# A nanobody against a Paracoccaceae DNA-binding protein

Target, a DNA-binding protein from Paracoccaceae: MLLNLDEVLDHFAVQSVEGLRHDDLRKRLHVNSSTISLLLRTGIIASKRVRGPRTRYPQSRVSPQELDRFLARYLPLGLMAHALGTQAKHVAARLDKAEVWPIRLPEHCSKIYLHEEAAPIIAI

Starting nanobody, numbered sequentially along the chain: EVQLVESGGGLVQAGGSLRLSCAASGRTSGIYAMGWFRQAPGKERTFVARIGLKKGVTYYADSVKGRFTISRDNAKNTVYLQMNSLKPEDTAIYYCAARDPRLTLDRPYYWGQGTQVTVSS

A model of the two together, with the target as the first chain:
Amino acid sequence: MLLNLDEVLDHFAVQSVEGLRHDDLRKRLHVNSSTISLLLRTGIIASKRVRGPRTRYPQSRVSPQELDRFLARYLPLGLMAHALGTQAKHVAARLDKAEVWPIRLPEHCSKIYLHEEAAPIIAI
Amino acid sequence: EVQLVESGGGLVQAGGSLRLSCAASGRTSGIYAMGWFRQAPGKERTFVARIGLKKGVTYYADSVKGRFTISRDNAKNTVYLQMNSLKPEDTAIYYCAARDPRLTLDRPYYWGQGTQVTVSS
Repeated sequence: MLLNLDEVLDHFAVQSVEGLRHDDLRKRLHVNSSTISLLLRTGIIASKRVRGPRTRYPQSRVSPQELDRFLARYLPLGLMAHALGTQAKHVAARLDKAEVWPIRLPEHCSKIYLHEEAAPIIAI
Repeated sequence: EVQLVESGGGLVQAGGSLRLSCAASGRTSGIYAMGWFRQAPGKERTFVARIGLKKGVTYYADSVKGRFTISRDNAKNTVYLQMNSLKPEDTAIYYCAARDPRLTLDRPYYWGQGTQVTVSS
């Protein structure tokens, strides 16, 4: 029995269009779009450009494993605030009191910290 | 361009003490934290201790809490690691590290060349 063409295309499409898109990263990391673009452009978050079954142009995709690797090294301020159920300014104030400051990024980017420096401070 | 020079390493018997120093030179005005990492043979470099240079806030790895003390002399741009009650497990190359806001995500620290600490049983 041969698989019908639609079933085959759906199967390969699921396998070939796997991973997180730009907007998924923005939502999960709680950073602005400029910051996501910078992280992808610089390769700090590794991505693949893949062509989905319903689009003619390639799109960036990030594996969950690559996102886990990024979060092992870095913690965005917005993500920490979300996890703690508080505002970014309060988390930033706690980190500043502990003499932990974000990594240098362009002024319009969201603040990102080193995981090893920030995590001990914000662990509740 | 910051240079970090470690000193004070050596051979010591278990239960003994050593004091490491790390002097920073060059464009040091932006450095806001300094600390120590160590690397045992065949293992990855791991965090030991950190001190903030504005307020003196310290942090230690659990494995060294109560035995090691980090301190600073801002006038000399120098940090110290007093290592007491040394164990053979503390044997490693100890690296000084410095955080500077001019560094980027992919290179967050300046590093020294390291100093060997060997604790004999």

All structures and outcomes below were predicted by models, and none was checked by experiment.

## CDR2 and CDR3 along the target's Glu99 loop

The first round made Gly56Glu in the binder's CDR2, where the glycine backbone hydrogen-bonded to target Glu99. The variant had lower predicted affinity than the reference, the best design so far and at this point the starting nanobody. The backbone bond survived, so the contacts did not explain the loss. An acid near Glu99 may have been repelled, or the loop may have needed glycine's flexibility.

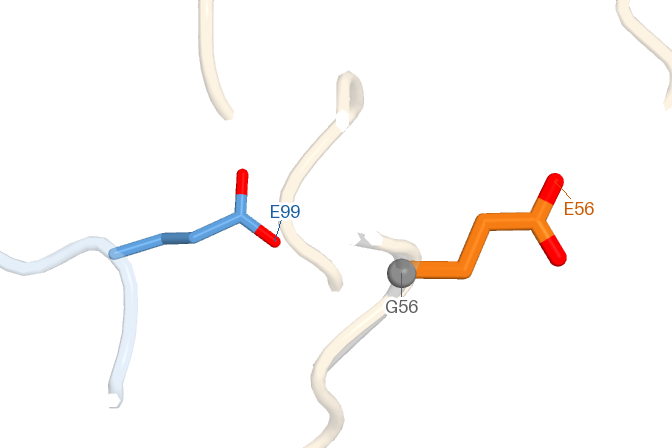
Gly56Glu beside target Glu99, with the old side chain in gray, the new one in orange and target residues in blue. Dashes in these pictures mark polar contacts in a single prediction; the text follows the consensus of the predictions, so the two can differ.

Round 2 made Leu103Ile in CDR3, where the leucine only grazed target Ile103 and Arg104. With this substitution, the binder's modelled hold on the target loosened. The isoleucine made no lasting contact, although binder Arg99 gained a hydrogen bond to the backbone of target Pro102. Branching closer to the backbone may have suited the loop's shape less well.

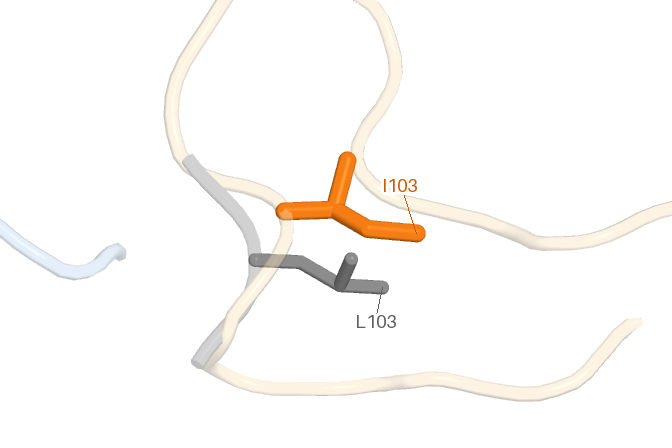
Leu103Ile, with no target residue close enough to be drawn.

In round 3, Arg50Leu replaced a CDR2 arginine that hydrogen-bonded to the backbone of target Glu99. This variant was predicted to bind far less strongly than the reference. It could not be placed on the target with confidence, so its contacts were unknown. Leucine's side chain has neither charge nor a hydrogen-bond donor, and this acidic surface probably called for at least one.

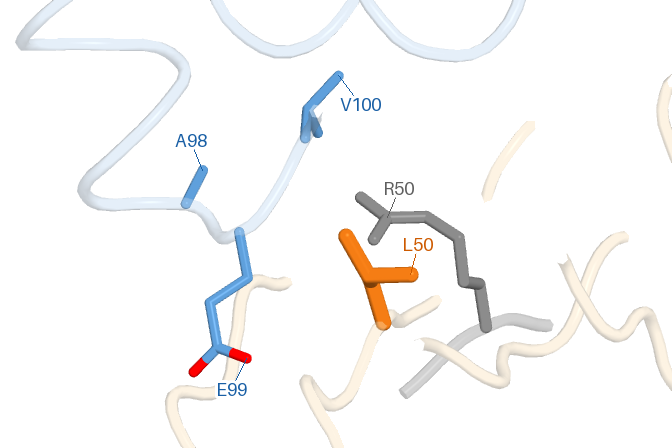
Arg50Leu with target Ala98, Glu99 and Val100.

Round 4 made Arg99Met in CDR3. The arginine lay against target Leu114 and Glu117, formed a salt bridge with Glu117 and hydrogen-bonded to the backbone of Trp101. The substitution sharply lowered predicted affinity, and again no reliable bound arrangement emerged. Methionine retains a long, flexible chain, which suggested that the charged tip was the important part.

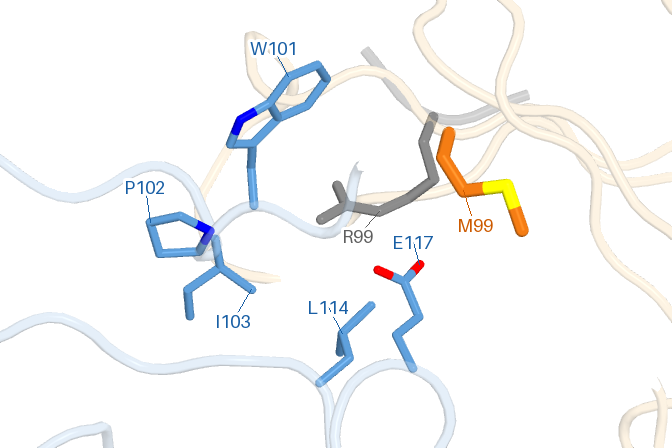
Arg99Met with target Trp101, Pro102, Ile103, Leu114 and Glu117.

## The CDR2 turn and the middle of CDR3

Round 5 made Lys55Arg in CDR2, where the lysine rested on target Glu99 and bonded to it through its own backbone. The binder bearing Lys55Arg was predicted to engage the target more tightly than the reference did, and it became the new reference. Arginine kept those contacts and added a salt bridge with target Asp96, in the helix before the loop, plus a hydrogen bond to that residue's backbone. Its longer reach and broad guanidinium group probably let it meet both partners.

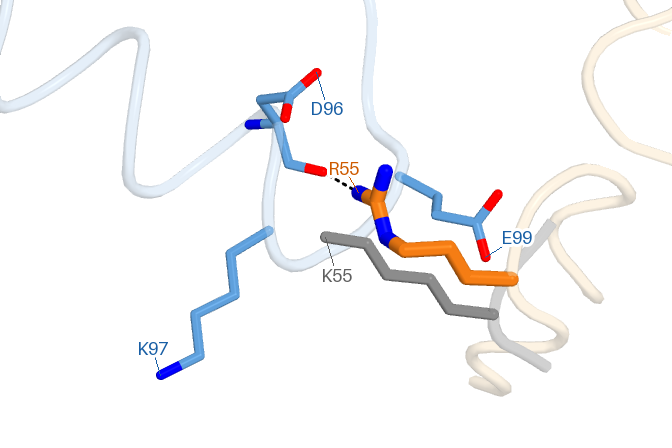
Lys55Arg with target Asp96, Lys97 and Glu99.

In round 6, Pro101Lys changed a CDR3 proline that had only fleeting contact with target Arg104. The variant was a stronger predicted binder than the reference and was carried forward, with Arg55 retained. Lysine's contact with Arg104 was just as marginal, leaving the gain without a direct explanation. Removing proline's backbone constraint may have helped the loop settle.

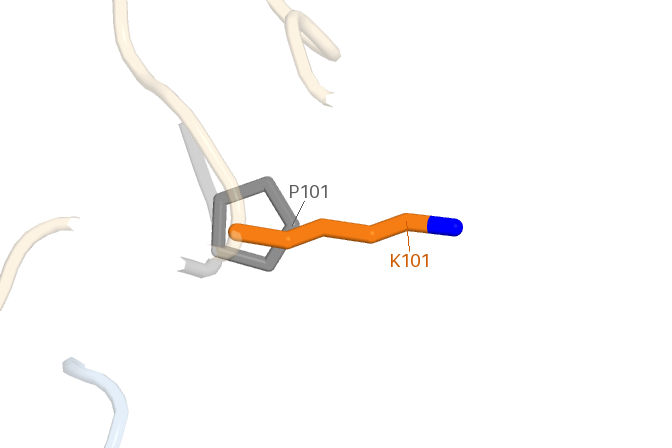
Pro101Lys, with no target residue near enough to show.

Round 7 made Asp106Leu in CDR3, where the aspartate brushed target Ile44 and Tyr74. Predicted affinity was lower than for the reference. Leucine did pack against Ile44, but the added hydrophobic contact brought no net benefit. Its nonpolar bulk may have fitted poorly in this part of the loop.

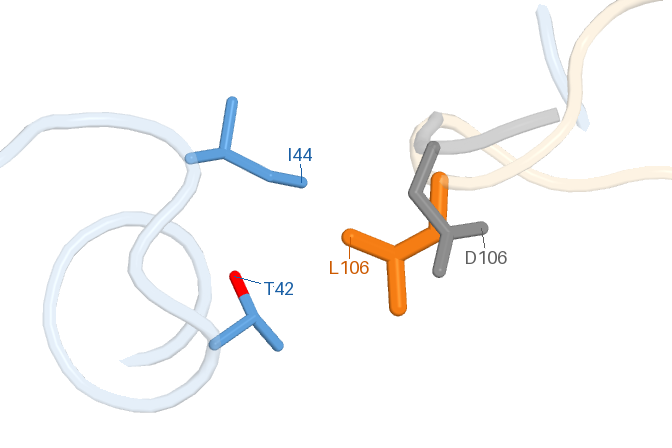
Asp106Leu with target Thr42 and Ile44.

Round 8 made Arg55Glu, replacing the binder arginine that engaged target Asp96 and Glu99. The modelled grip on the target loosened greatly. Glutamate kept the packing and backbone bond with Glu99 but lost the links to Asp96. It also put a negative charge near two target acids, a likely reason for the size of the drop.

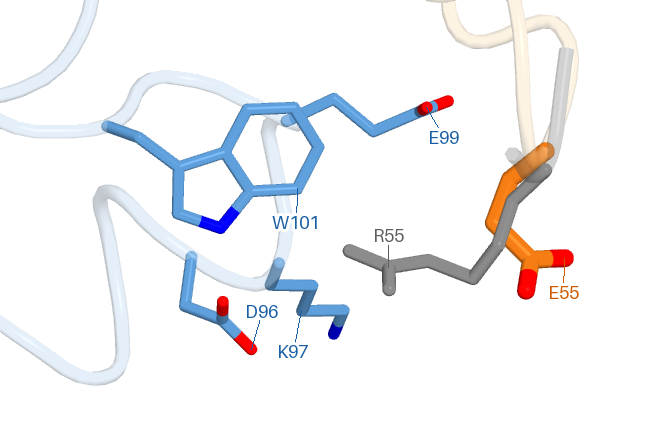
Arg55Glu with target Asp96, Lys97, Glu99 and Trp101.

In round 9, Leu53Met altered a CDR2 residue in only glancing contact with target Glu99. The variant appeared in the model to bind about as strongly as the reference, which stayed in place. Methionine was equally peripheral, so exchanging similar hydrophobic side chains probably mattered little here.

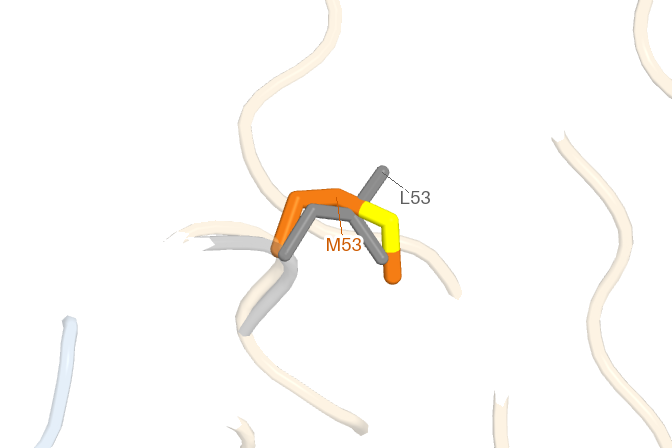
Leu53Met, with no target residue within drawing range.

Round 10 made Arg55Lys, returning the binder residue that bridged to target Asp96 and rested on Glu99 to its original identity. This reduced predicted affinity. Lysine kept the Glu99 contacts but made none with Asp96. The order at this position, arginine ahead of lysine and glutamate far behind, suggested that positive charge helped and that arginine's geometry added something more.

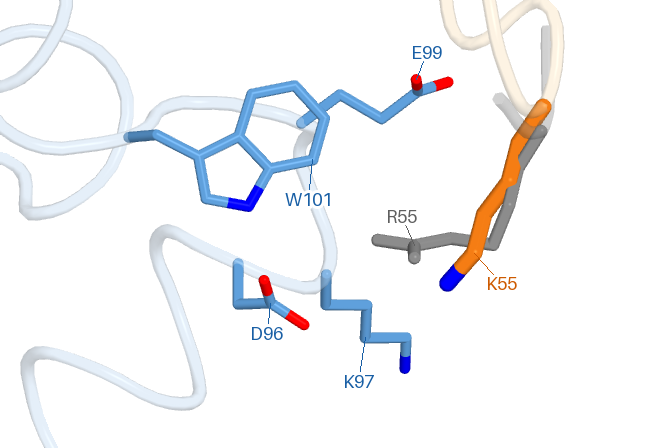
Arg55Lys with target Asp96, Lys97, Glu99 and Trp101.

## The aromatic contacts of CDR1 and CDR3

Round 11 made Tyr32Trp in CDR1, where the tyrosine lay against target Trp101. The binder bearing tryptophan was computed to engage the target less tightly than the reference did. The new ring still met Trp101, but binder Tyr109 no longer packed against target Glu116. The larger ring may have shifted the binder enough to disturb that contact.

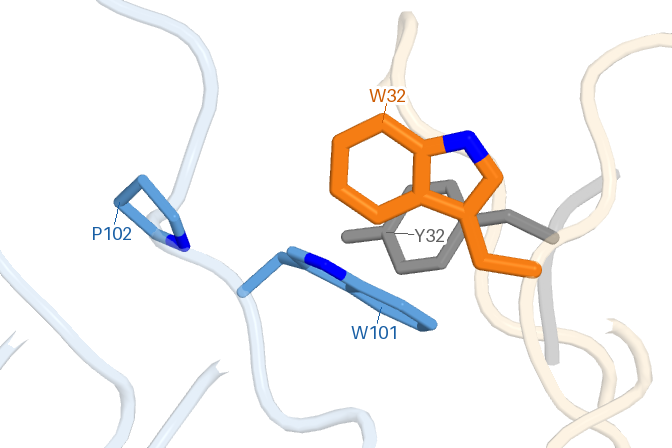
Tyr32Trp with target Trp101 and Pro102.

In round 12, Tyr109Val replaced a CDR3 tyrosine that packed against target Leu114 and Glu116 and hydrogen-bonded to Glu116 and Glu117. The variant was a far weaker predicted binder than the reference. Valine retained only a faint contact with Leu114. It was probably too short to cover that residue, and it had no polar group to offer the glutamates.

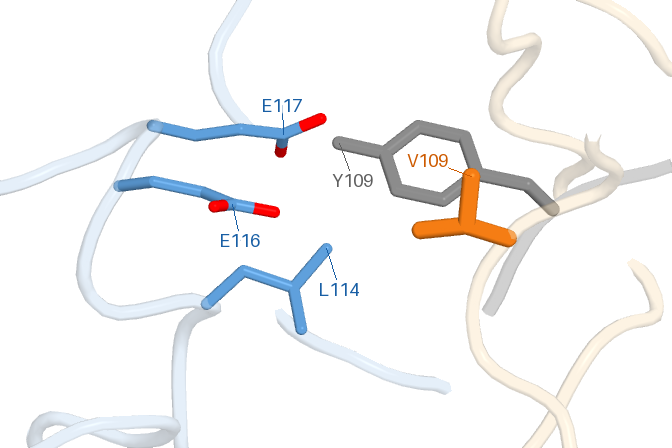
Tyr109Val with target Leu114, Glu116 and Glu117.

## The target's strands and the Glu117 helix

Round 13 made Pro108Glu in CDR3, where the proline sat against target Leu114. The variant had higher predicted affinity than the reference and replaced it, keeping Arg55 and Lys101. Glutamate formed a salt bridge with target Arg73, hydrogen-bonded to Tyr74 and packed against Tyr74, Ile103 and Leu114.

Its neighbors also adjusted. Binder Asp106 gained packing on target Ile44, a salt bridge with Arg73 and a backbone hydrogen bond to Tyr74, while binder Leu105 lost its backbone bond to Tyr74. An acid probably suited this spot because its carboxylate could reach Arg73 while its stem preserved the nonpolar contact. Freeing the backbone from proline may also have contributed.

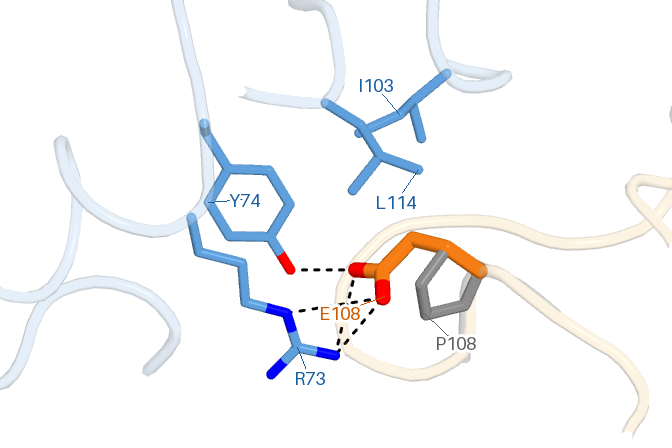
Pro108Glu with target Arg73, Tyr74, Ile103 and Leu114.

Round 14 made Asp106Gly. The binder's aspartate now packed on target Ile44, formed a salt bridge with Arg73 and made backbone hydrogen bonds to Arg73 and Tyr74. With glycine, the predicted hold on the target was essentially unchanged, and the reference was kept. Only the backbone bond to Tyr74 remained. The aspartate's contacts therefore seemed dispensable, perhaps because binder Glu108 already paired with Arg73. This fitted the idea that leucine had been penalized for its bulk, although it was tried before Glu108 was present.

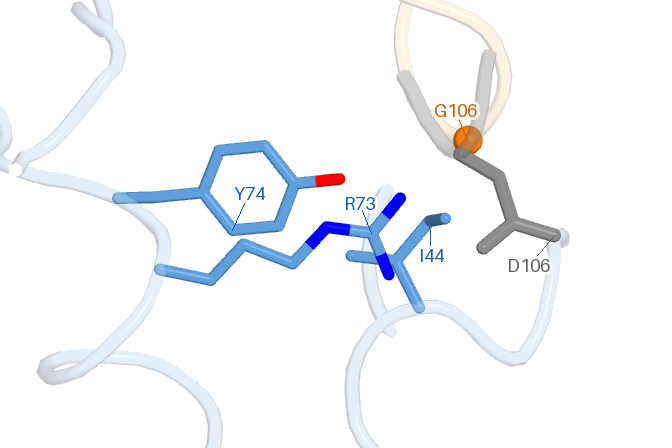
Asp106Gly with target Ile44, Arg73 and Tyr74.

In round 15, Arg50Gln replaced the CDR2 arginine, which in the current reference lay against target Glu117. The variant was predicted to bind much less strongly than the reference, and the model found no dependable way to position it. Glutamine can donate hydrogen bonds, yet it fared poorly, as leucine had. Arginine's charge or length thus seemed to matter more than polarity alone.

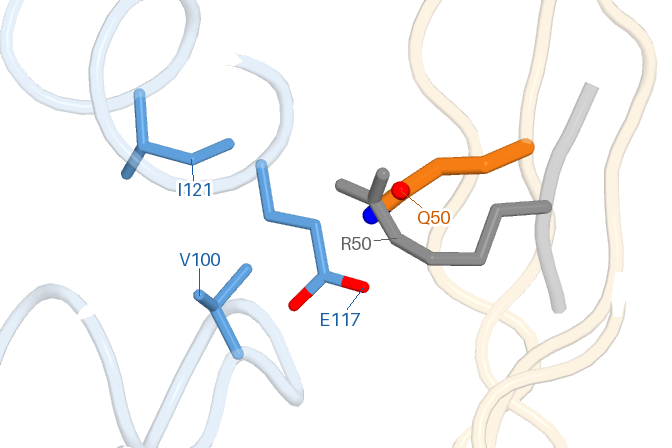
Arg50Gln with target Val100, Glu117 and Ile121.

Round 16 made Tyr109Trp, at the binder tyrosine that covered target Leu114 and Glu116 and hydrogen-bonded to Glu116 and Glu117. The substitution lowered predicted affinity. Tryptophan packed against Leu114 and Glu117 but hydrogen-bonded only to Glu116.

Elsewhere, binder Arg50 gained a salt bridge with target Glu117 and a hydrogen bond to the Glu99 backbone, and binder Leu53 gained a backbone bond to Glu99. However, binder Arg55 lost its salt bridge with target Asp96, and binder Glu108 lost its packing on target Ile103. The larger ring seemed to reseat the binder at a net cost, though a smaller one than with valine.

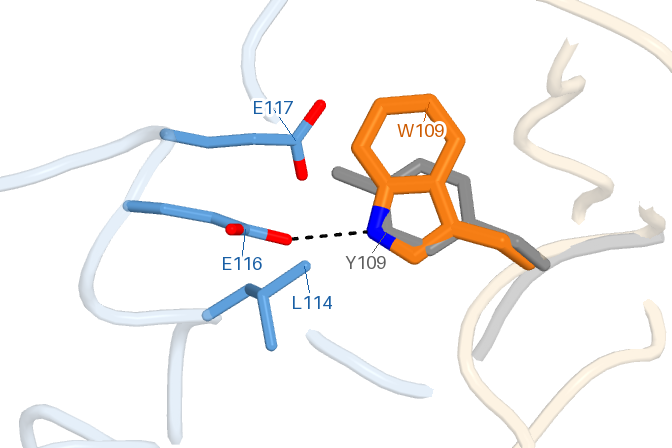
Tyr109Trp with target Leu114, Glu116 and Glu117.

## The interface as a whole

The best design was Lys55Arg/Pro101Lys/Pro108Glu. It was predicted to bind far more strongly than the starting nanobody, and its interface was modelled with confidence.

Its sequence: EVQLVESGGGLVQAGGSLRLSCAASGRTSGIYAMGWFRQAPGKERTFVARIGLKRGVTYYADSVKGRFTISRDNAKNTVYLQMNSLKPEDTAIYYCAARDKRLTLDREYYWGQGTQVTVSS

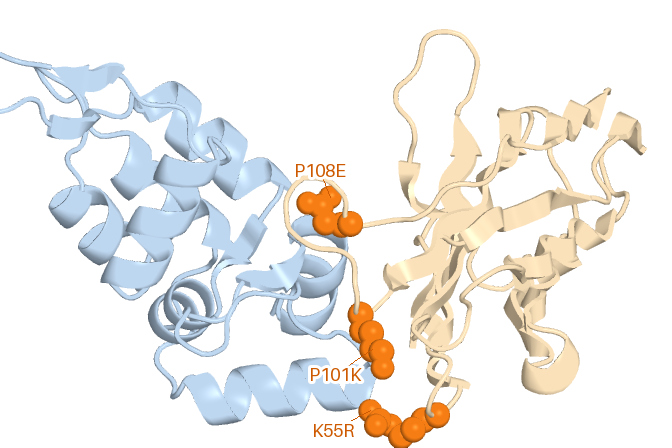
The final complex, with the target in pale blue, the binder in pale orange and the side chains that differ from the start as orange spheres.

The predictions favored charges matched to each part of the target. Its acidic face was best met by binder arginines: Arg55 at Asp96, and Arg50 and Arg99 at Glu117. Near target Arg73 and Tyr74, they favored glutamate at binder position 108. They also preferred tyrosine at position 109, against target Leu114, Glu116 and Glu117, and at position 32, against target Trp101.

The backbone of binder residues 54 to 57 held target Glu99, and binder Leu105 covered target Ile44, Tyr74, Ile103 and Leu105. Binder Phe37 met target Glu116, while binder Val57 and Tyr59 met target Ala98 and the Pro120 and Ile121 pair, respectively. These side chains were never varied, so their preferences remained unknown. Lysine was favored over proline at binder position 101 for unclear reasons, and positions 53 and 106 tolerated methionine and glycine, respectively.

The largest predicted penalties came from removing the binder's Arg50 or Arg99, placing an acid at 55 or shrinking Tyr109 to valine. The predictions also argued against glutamate at 56, isoleucine at 103, leucine at 106, and tryptophan at 32 or 109.